Scientist: The target is a branched-chain amino acid aminotransferase/4-amino-4-deoxychorismate lyase from Pseudonocardiaceae.

Target sequence: MALVNYGHFTSMRVDRGRVRGLARHLERLDRDARVVFGLGIAEDLVRAEIRRAIEGSTQPVYARANVFGPKFDPRVPEAEVEPDVVVTIGDLPPDDAPPLRVRTAGYQRDLPQVKHVGTFGLFYQRRIARKAGFDDALFVNPDGQVCEGSTWNICFLDGDKVVWPSAPVLPGIAMGLIQSGMNRSGLDYEVRPVAMSELSGFRAAFATNALSPVRPISVIDEVEYEVDEKAAARLRRSHDLTPEERV

Starting binder sequence: SDDDFDEFEYVANIALLLAYKYQAENKDDDDDSRVVEIVIKKLGKGKYFVRLRTRNGKEIDFELVL

A model of the two together, with the target as the first chain:
Amino acid sequence: MALVNYGHFTSMRVDRGRVRGLARHLERLDRDARVVFGLGIAEDLVRAEIRRAIEGSTQPVYARANVFGPKFDPRVPEAEVEPDVVVTIGDLPPDDAPPLRVRTAGYQRDLPQVKHVGTFGLFYQRRIARKAGFDDALFVNPDGQVCEGSTWNICFLDGDKVVWPSAPVLPGIAMGLIQSGMNRSGLDYEVRPVAMSELSGFRAAFATNALSPVRPISVIDEVEYEVDEKAAARLRRSHDLTPEERV
Amino acid sequence: SDDDFDEFEYVANIALLLAYKYQAENKDDDDDSRVVEIVIKKLGKGKYFVRLRTRNGKEIDFELVL
């Protein structure tokens, strides 16, 4: 039996039957399904499977919704396939991880707008970074622009202004929630190209994802950053302005 | 640290393989008998409870020891 590694997913924290940014998660799953399979996946199907999967579990929990094509045939990949979903529930990671130390890598995810299961390259680049004494890799595209990490988006502080790379990246749910919260609070940020040569000019850097919304980065290559917990807290508050949504 | 995430992803991948094996062994490929939910619970160091659940509610339980 061969695994056909063709599909996409989303990961989330579920607490008291609620998810922060649930609508964004479901919209991305539907959008990604249309890209990958030619047909979307119904929001109420995904909600129902999450609800059933979390029955009887002590929350909060980690939930991962994997979208796949039960009838996908790699010999006819152009055929439209009705997607289905598998929901996996497990323990959340501890929230006491230290600031990240990352190494730049010349890499760009295939189809960066989709959170697909083609993750070999992410783990291979992380492996290289870890063997070099870092925790993870930060990707730089062929144009020399900073993109994203293996499982996270990045932003920087230019003085007090938050800067997000505009290079093609995964539209992470946490990144979107932070930006939405900043807009509602009147906090300033930019989305623009970020060259590798600019890294030494930033005061601080943060990794974002759905499970760890804001994690300071202390090192990129040889550049050391301030671990600015007050700024991290402001970014977390912006993220949290979007209320949790019932599954 | 990140080791707990890596171990969970490893166990989740094993659980998906178990779901595929179950599907193949039951020779029933309709929507209602498909495994659509997986519950993983850490029981101790290197030990996990895994439950596969089909859309029509059948449960298959495993204990994994790494």
């Amino acid at each position: 039996m061969a695994l056909v590694n063709y599909g996409h997913f989303t990961s989330m924290r579920v607490d008291r039957g609620r998810v922060r940014g649930l609508a964004r998660h479901l919209e991305r799953l539907d959008r990604d399904a249309r890209v990958v399979f030619g047909l979307g996946i119904a929001e109420d199907l995904v909600r129902a499977e999450i609800r059933r999967a979390i029955e009887g579990s002590t929350q909060p929990v980690y939930a991962r919704a994997n979208v796949f094509g039960p009838k996908f045939d790699p010999r006819v990949p152009e055929a439209e396939v009705e997607p289905d979903v598998v929901v996996t529930i497990g323990d959340l990671p501890p929230d006491d991880a230290p600031p990240l130390r990352v190494r730049t890598a010349g890499y760009q995810r295939d189809l960066p707008q989709v959170k697909h299961v083609g993750t070999f390259g992410l783990f291979y680049q992380r492996r290289i970074a870890r063997k070099a004494g870092f925790d993870d890799a930060l990707f730089v595209n062929p144009d020399g622009q900073v993109c994203e990490g293996s499982t996270w988006n990045i932003c920087f502080l230019d003085g007090d202004k938050v800067v997000w790379p505009s290079a093609p990246v995964l539209p992470g749910i946490a990144m979107g929630l932070i930006q939405s919260g900043m807009n509602r609070s009147g906090l300033d940020y930019e989305v623009r190209p970020v060259a590798m040569s600019e890294l030494s000019g930033f005061r601080a850097a943060f990794a974002t994802n759905a499970l760890s919304p804001v994690r300071p980065i202390s090192v990129i290559d040889e550049v050391e950053y301030e671990v600015d917990e007050k700024a991290a807290a402001r970014l977390r508050r912006s993220h949290d302005l979007t209320p949790e949504e019932r599954v | 640290s990140d080791d707990d995430f890596d171990e969970f992803e490893y166990v989740a991948n094993i659980a998906l393989l178990l779901a595929y094996k179950y599907q193949a062994e039951n020779k029933d490929d309709d929507d209602d008998s498909r495994v659509v939910e997986i519950v993983i619970k850490k029981l101790g160091k290197g030990k996990y409870f895994v439950r596969l659940r089909t859309r029509n509610g059948k449960e298959i339980d495993f204990e994994l020891v790494l």

Colleague: All structures and outcomes here come from computed predictions, not from binding measurements.

Scientist: Can the I40Q/G57Q variant out-bind the starting design?

Colleague: No, it is predicted to fall far short, with no reliable placement on the target. The binder's I40, in its first strand, packs against target T88 and pairs backbones with I89, while G57, in its third, only grazes target R52. Polar glutamine may suit the packing at 40 poorly, but either mutation could be responsible.

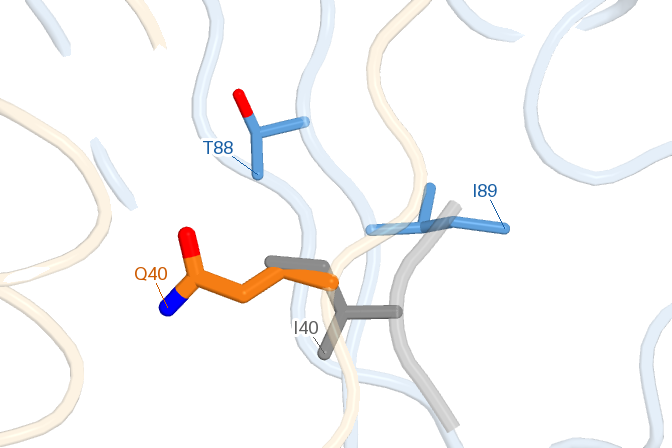
I40Q beside target T88 and I89, with the old side chain gray, the new one orange and target residues blue. Throughout, dashed lines are the polar contacts of just the one model drawn; the discussion ignores those that don't recur across predictions.

Scientist: Does binding survive R53I intact?

Colleague: No, predicted binding weakens. The binder's second-strand R53 hydrogen-bonds to the backbone of target R52, despite their like charges. Isoleucine's side chain cannot make that bond and finds no lasting contact, which may explain the decline.

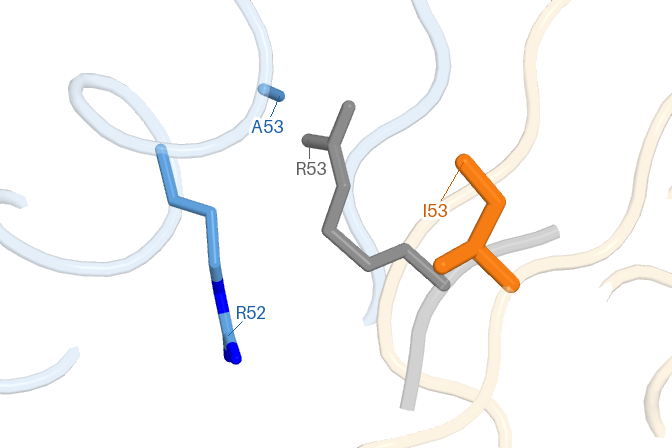
R53I near target R52 and A53.

Scientist: Is E37Q/I38Y predicted to strengthen or weaken binding?

Colleague: To weaken it greatly, leaving no trustworthy complex. In the binder's first strand, E37 forms a salt bridge with target R52, while I38 packs against target V86 and T88 and pairs backbones with V87 and I89. Glutamine removes the charge and tyrosine adds bulk, but their effects cannot be separated.

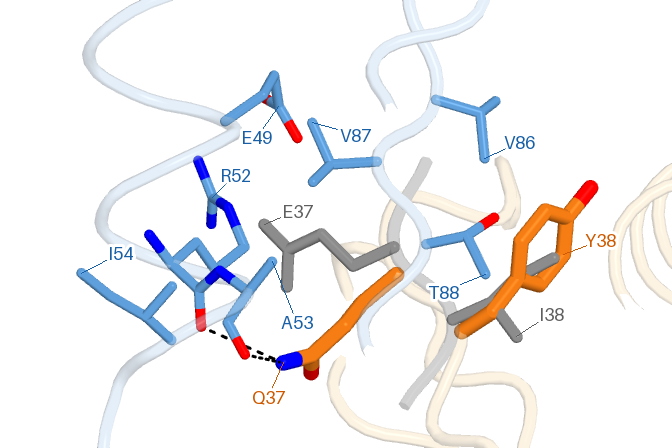
E37Q/I38Y with target E49, R52, A53 and V86 to T88.

Scientist: Is the F8H/Y20I/E37Y version a better binder?

Colleague: No, it is predicted to be far poorer, and its position is uncertain. In the binder's helix, F8 rests against target Y62 and G90, and Y20 against M1. Both rings are replaced, and E37 loses the charge that pairs with target R52, so no single cause stands out.

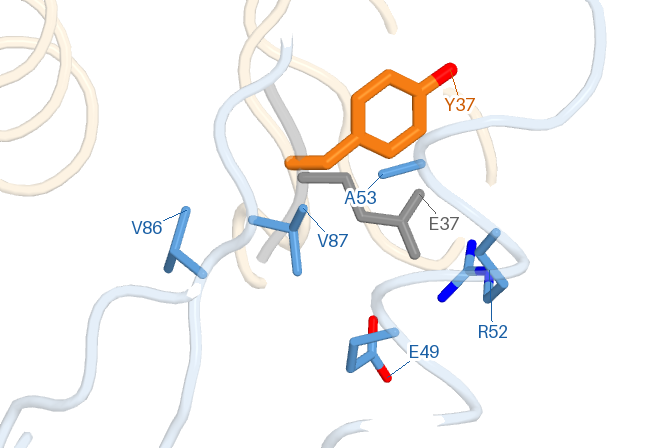
E37Y with target E49, R52, A53, V86 and V87.

Scientist: Does the I38H variant bind more tightly?

Colleague: No, predicted binding is much weaker, with no dependable docking. This lone mutation shows that binder position 38 matters. Isoleucine favors strands and packs against target V86 and T88, where a flat, polar ring probably fits badly.

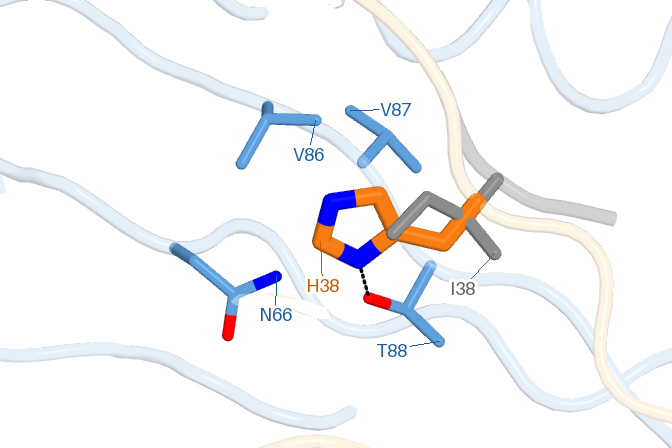
I38H with target N66, V86, V87 and T88.

Scientist: If we make D3E/D4E, do we lose affinity?

Colleague: No, we gain predicted affinity, and this becomes the best design so far. Early in the binder's helix, D3 merely brushes target R130 and D4 brushes P94. Neither glutamate holds a contact, so the interface doesn't explain the gain, though glutamate generally suits helices better than aspartate.

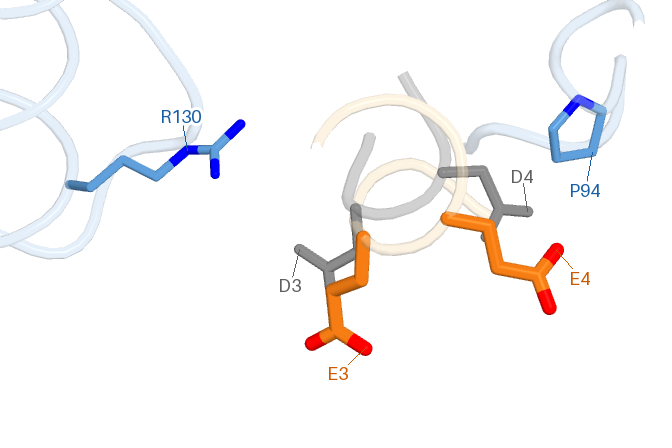
D3E/D4E near target P94 and R130.

Scientist: Can L17I/I38Y out-bind that design?

Colleague: No, it is predicted to fall far short, without a convincing complex. The binder's L17 packs against target L3, and isoleucine is less comfortable in a helix. Tyrosine at 38 may also crowd target V86 and T88, as histidine might, although it never appears alone.

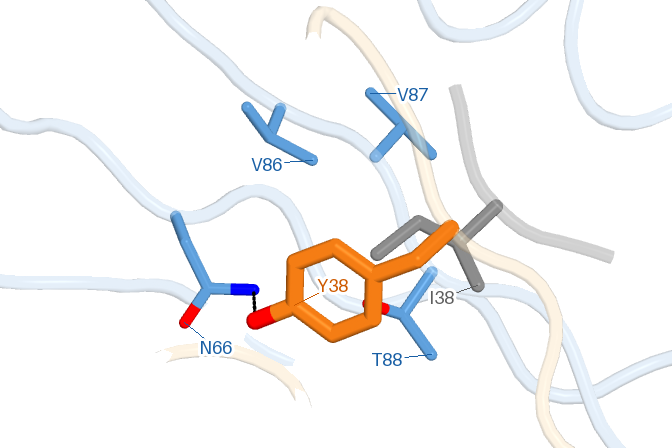
I38Y beside target N66, V86, V87 and T88.

Scientist: Does binding survive I38L/R55T intact?

Colleague: No, it weakens sharply in the prediction, and no clear binding mode remains. Leucine keeps binder position 38 hydrophobic but changes its branching against target V86 and T88. Threonine cannot replace the salt bridges from the binder's loop residue R55 to target E49 and D84. Either change could matter.

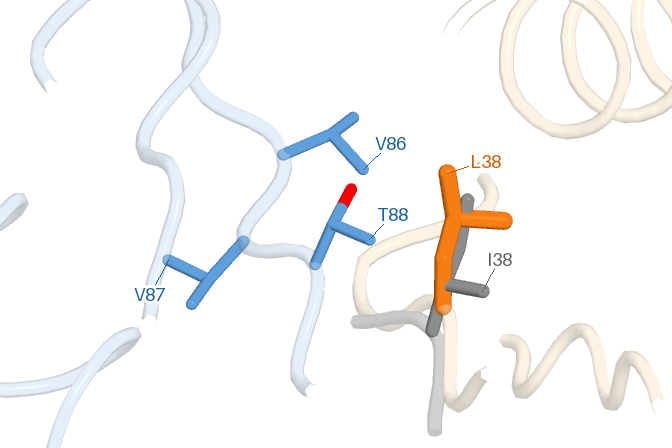
I38L beside target V86, V87 and T88.

Scientist: Is D6E/F8Y/V36D predicted to strengthen or weaken binding?

Colleague: To weaken it greatly, with no credible placement. In the best design so far, the binder's D6 only skims target R126 and R130, F8 packs against Y62 and G90, and first-strand V36 packs against E49 while pairing backbones with V87. Aspartate could repel target E49, but the longer acid at 6 and the added hydroxyl at 8 may contribute.

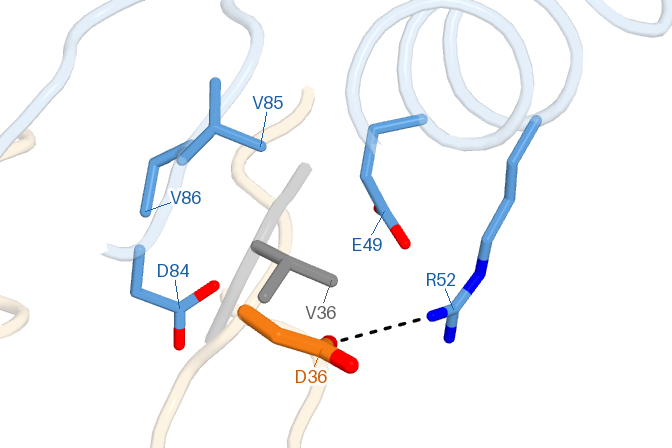
V36D with target E49, R52, D84, V85 and V86.

Scientist: Is the F8L version a better binder?

Colleague: Yes, it is predicted to be far better and becomes the best design so far. Leucine still packs against target Y62 but trades G90 for P93. The binder's S1 gains backbone hydrogen bonds to target P94 and D96, and its E4 settles against P93. The smaller side chain may let the helix seat better, outweighing losses such as binder R53's hydrogen bond.

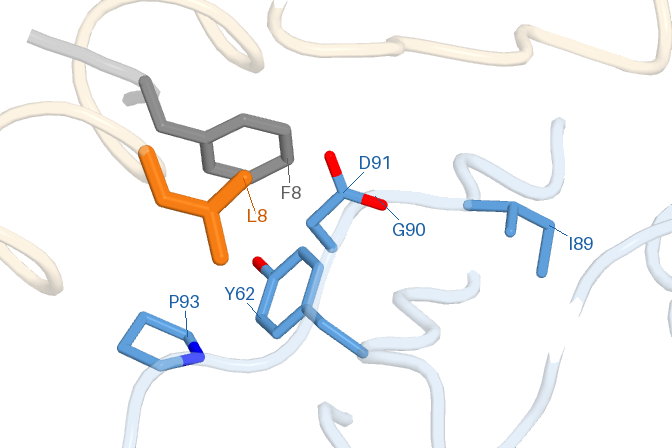
F8L with target Y62, I89, G90, D91 and P93.

Scientist: Does the D29T/K42N variant bind more tightly than that?

Colleague: No, predicted binding is weaker. The binder's loop residue D29 forms a salt bridge with target K71, which neutral threonine loses. At first-strand position 42, asparagine keeps lysine's backbone hydrogen bond to target D91. The missing bridge is a plausible cause, though the lysine's charge goes too.

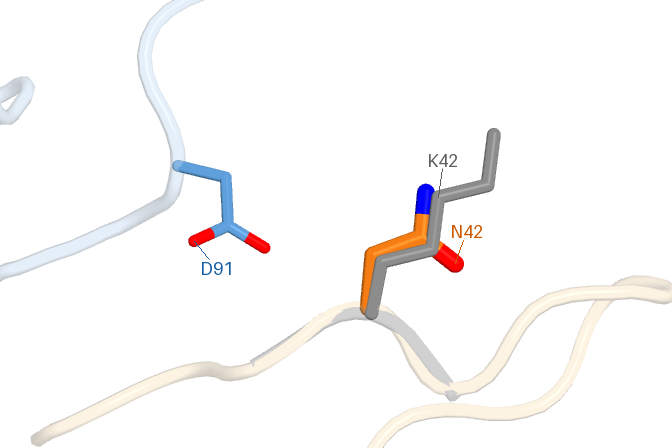
K42N beside target D91.

Scientist: If we make R34L/K41N/K42A, do we lose affinity?

Colleague: Yes, predicted affinity falls steeply. The binder's loop residue R34 packs against target F68, P70 and D84 and forms a salt bridge with D84, whereas leucine keeps only P70. In the first strand, K41's salt bridge and K42's backbone bond to target D91 fade to glancing contacts. Removing positive charges beside these acids probably hurts.

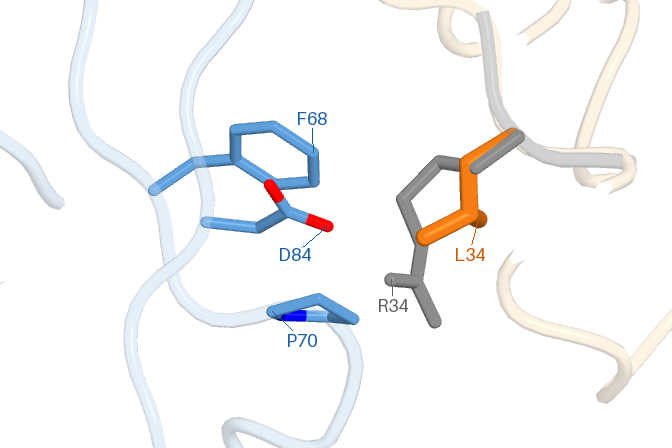
R34L with target F68, P70 and D84.

Scientist: Can E59D out-bind the best design so far?

Colleague: No, the prediction is about a tie, so E59 stays. Neither acid at this third-strand binder position holds a target contact, which may be why shortening it matters little.

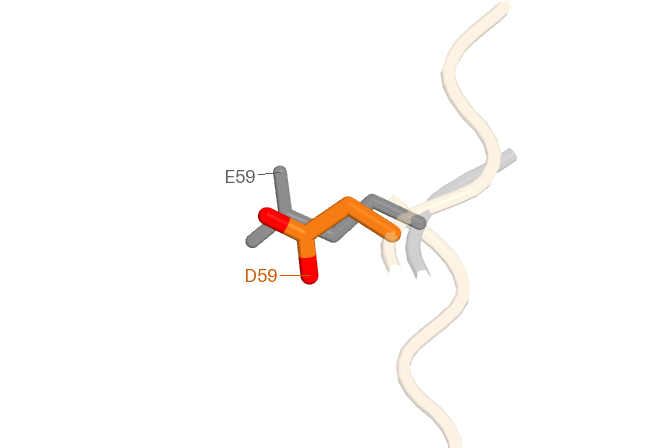
E59D, with no target residue close enough to draw.

Scientist: Does binding survive V36S/E37V/V39K intact?

Colleague: Yes, and it is predicted to improve, giving the best design so far. In the binder's first strand, S36 keeps valine's contacts and adds hydrogen bonds to target E49 and R52. V37 still packs against target R52 and A53, giving up the salt bridge but also a like charge near E49. K39 packs against target A53 and I89, which valine hardly reaches, and hydrogen-bonds to E55's backbone. All are plausible contributors, but none is isolated.

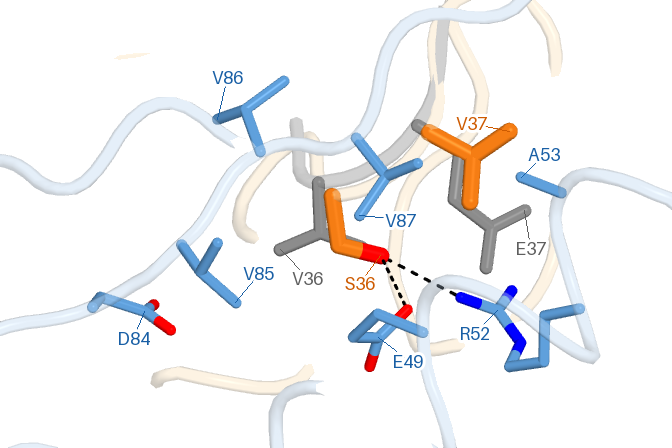
V36S/E37V with target E49, R52, A53 and D84 to V87.

Scientist: Is Y20L/I40L/K47V predicted to strengthen or weaken binding?

Colleague: To weaken it greatly. The binder's Y20 now packs against target A2 and F68, and the smaller leucine reaches only F68. Binder L40 keeps isoleucine's contacts, and second-strand position 47 has no lasting ones either way. Elsewhere, the binder's R34 loses its packing on target P70, and V37 on R52. Looser packing may be the cause, though other polar contacts appear.

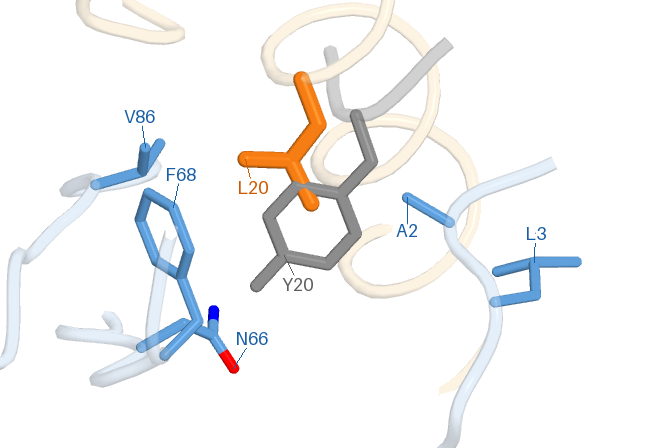
Y20L with target A2, L3, N66, F68 and V86.

Scientist: Which design is best overall?

Colleague: The one carrying D3E/D4E/F8L/V36S/E37V/V39K, which has a confidently modelled interface and is predicted to bind far better than the start.

Final binder sequence: SDEEFDELEYVANIALLLAYKYQAENKDDDDDSRVSVIKIKKLGKGKYFVRLRTRNGKEIDFELVL

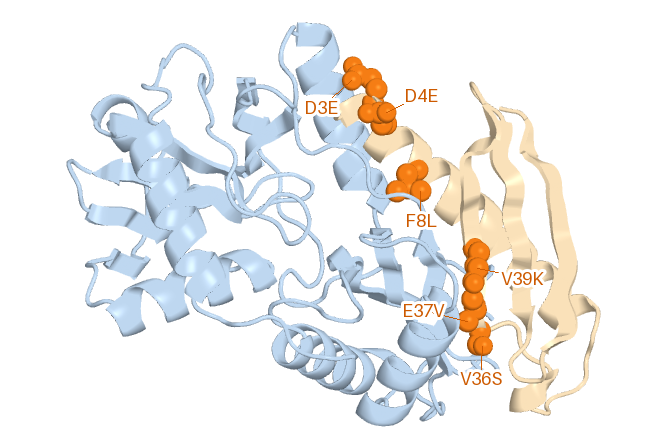
The final complex, with the target pale blue, the binder pale orange and side chains that differ from the start as orange spheres.

Scientist: What does this target want from a binder?

Colleague: The predictions favor a binder strand, positions 36 to 40, pairing backbones with target V87 and I89. The best design has isoleucines at 38 and 40, a small hydrogen-bonding residue at 36, valine at 37 and lysine at 39.

Along the binder's helix, they favor leucine over phenylalanine at 8, against target Y62 and P93, with further packing from F5, L16 and Y20. Complementary charges complete the interface: binder D2, D6 and E9 meet target arginines, while binder R34, K41 and R55 meet target acids.

They argue against histidine at binder position 38 and isoleucine at 53. Less certainly, because these mutations come in combinations, they suggest avoiding other replacements at 38 or 40, an acid at 36, a smaller side chain at 20, and removing the charges that face target K71, D84 and D91.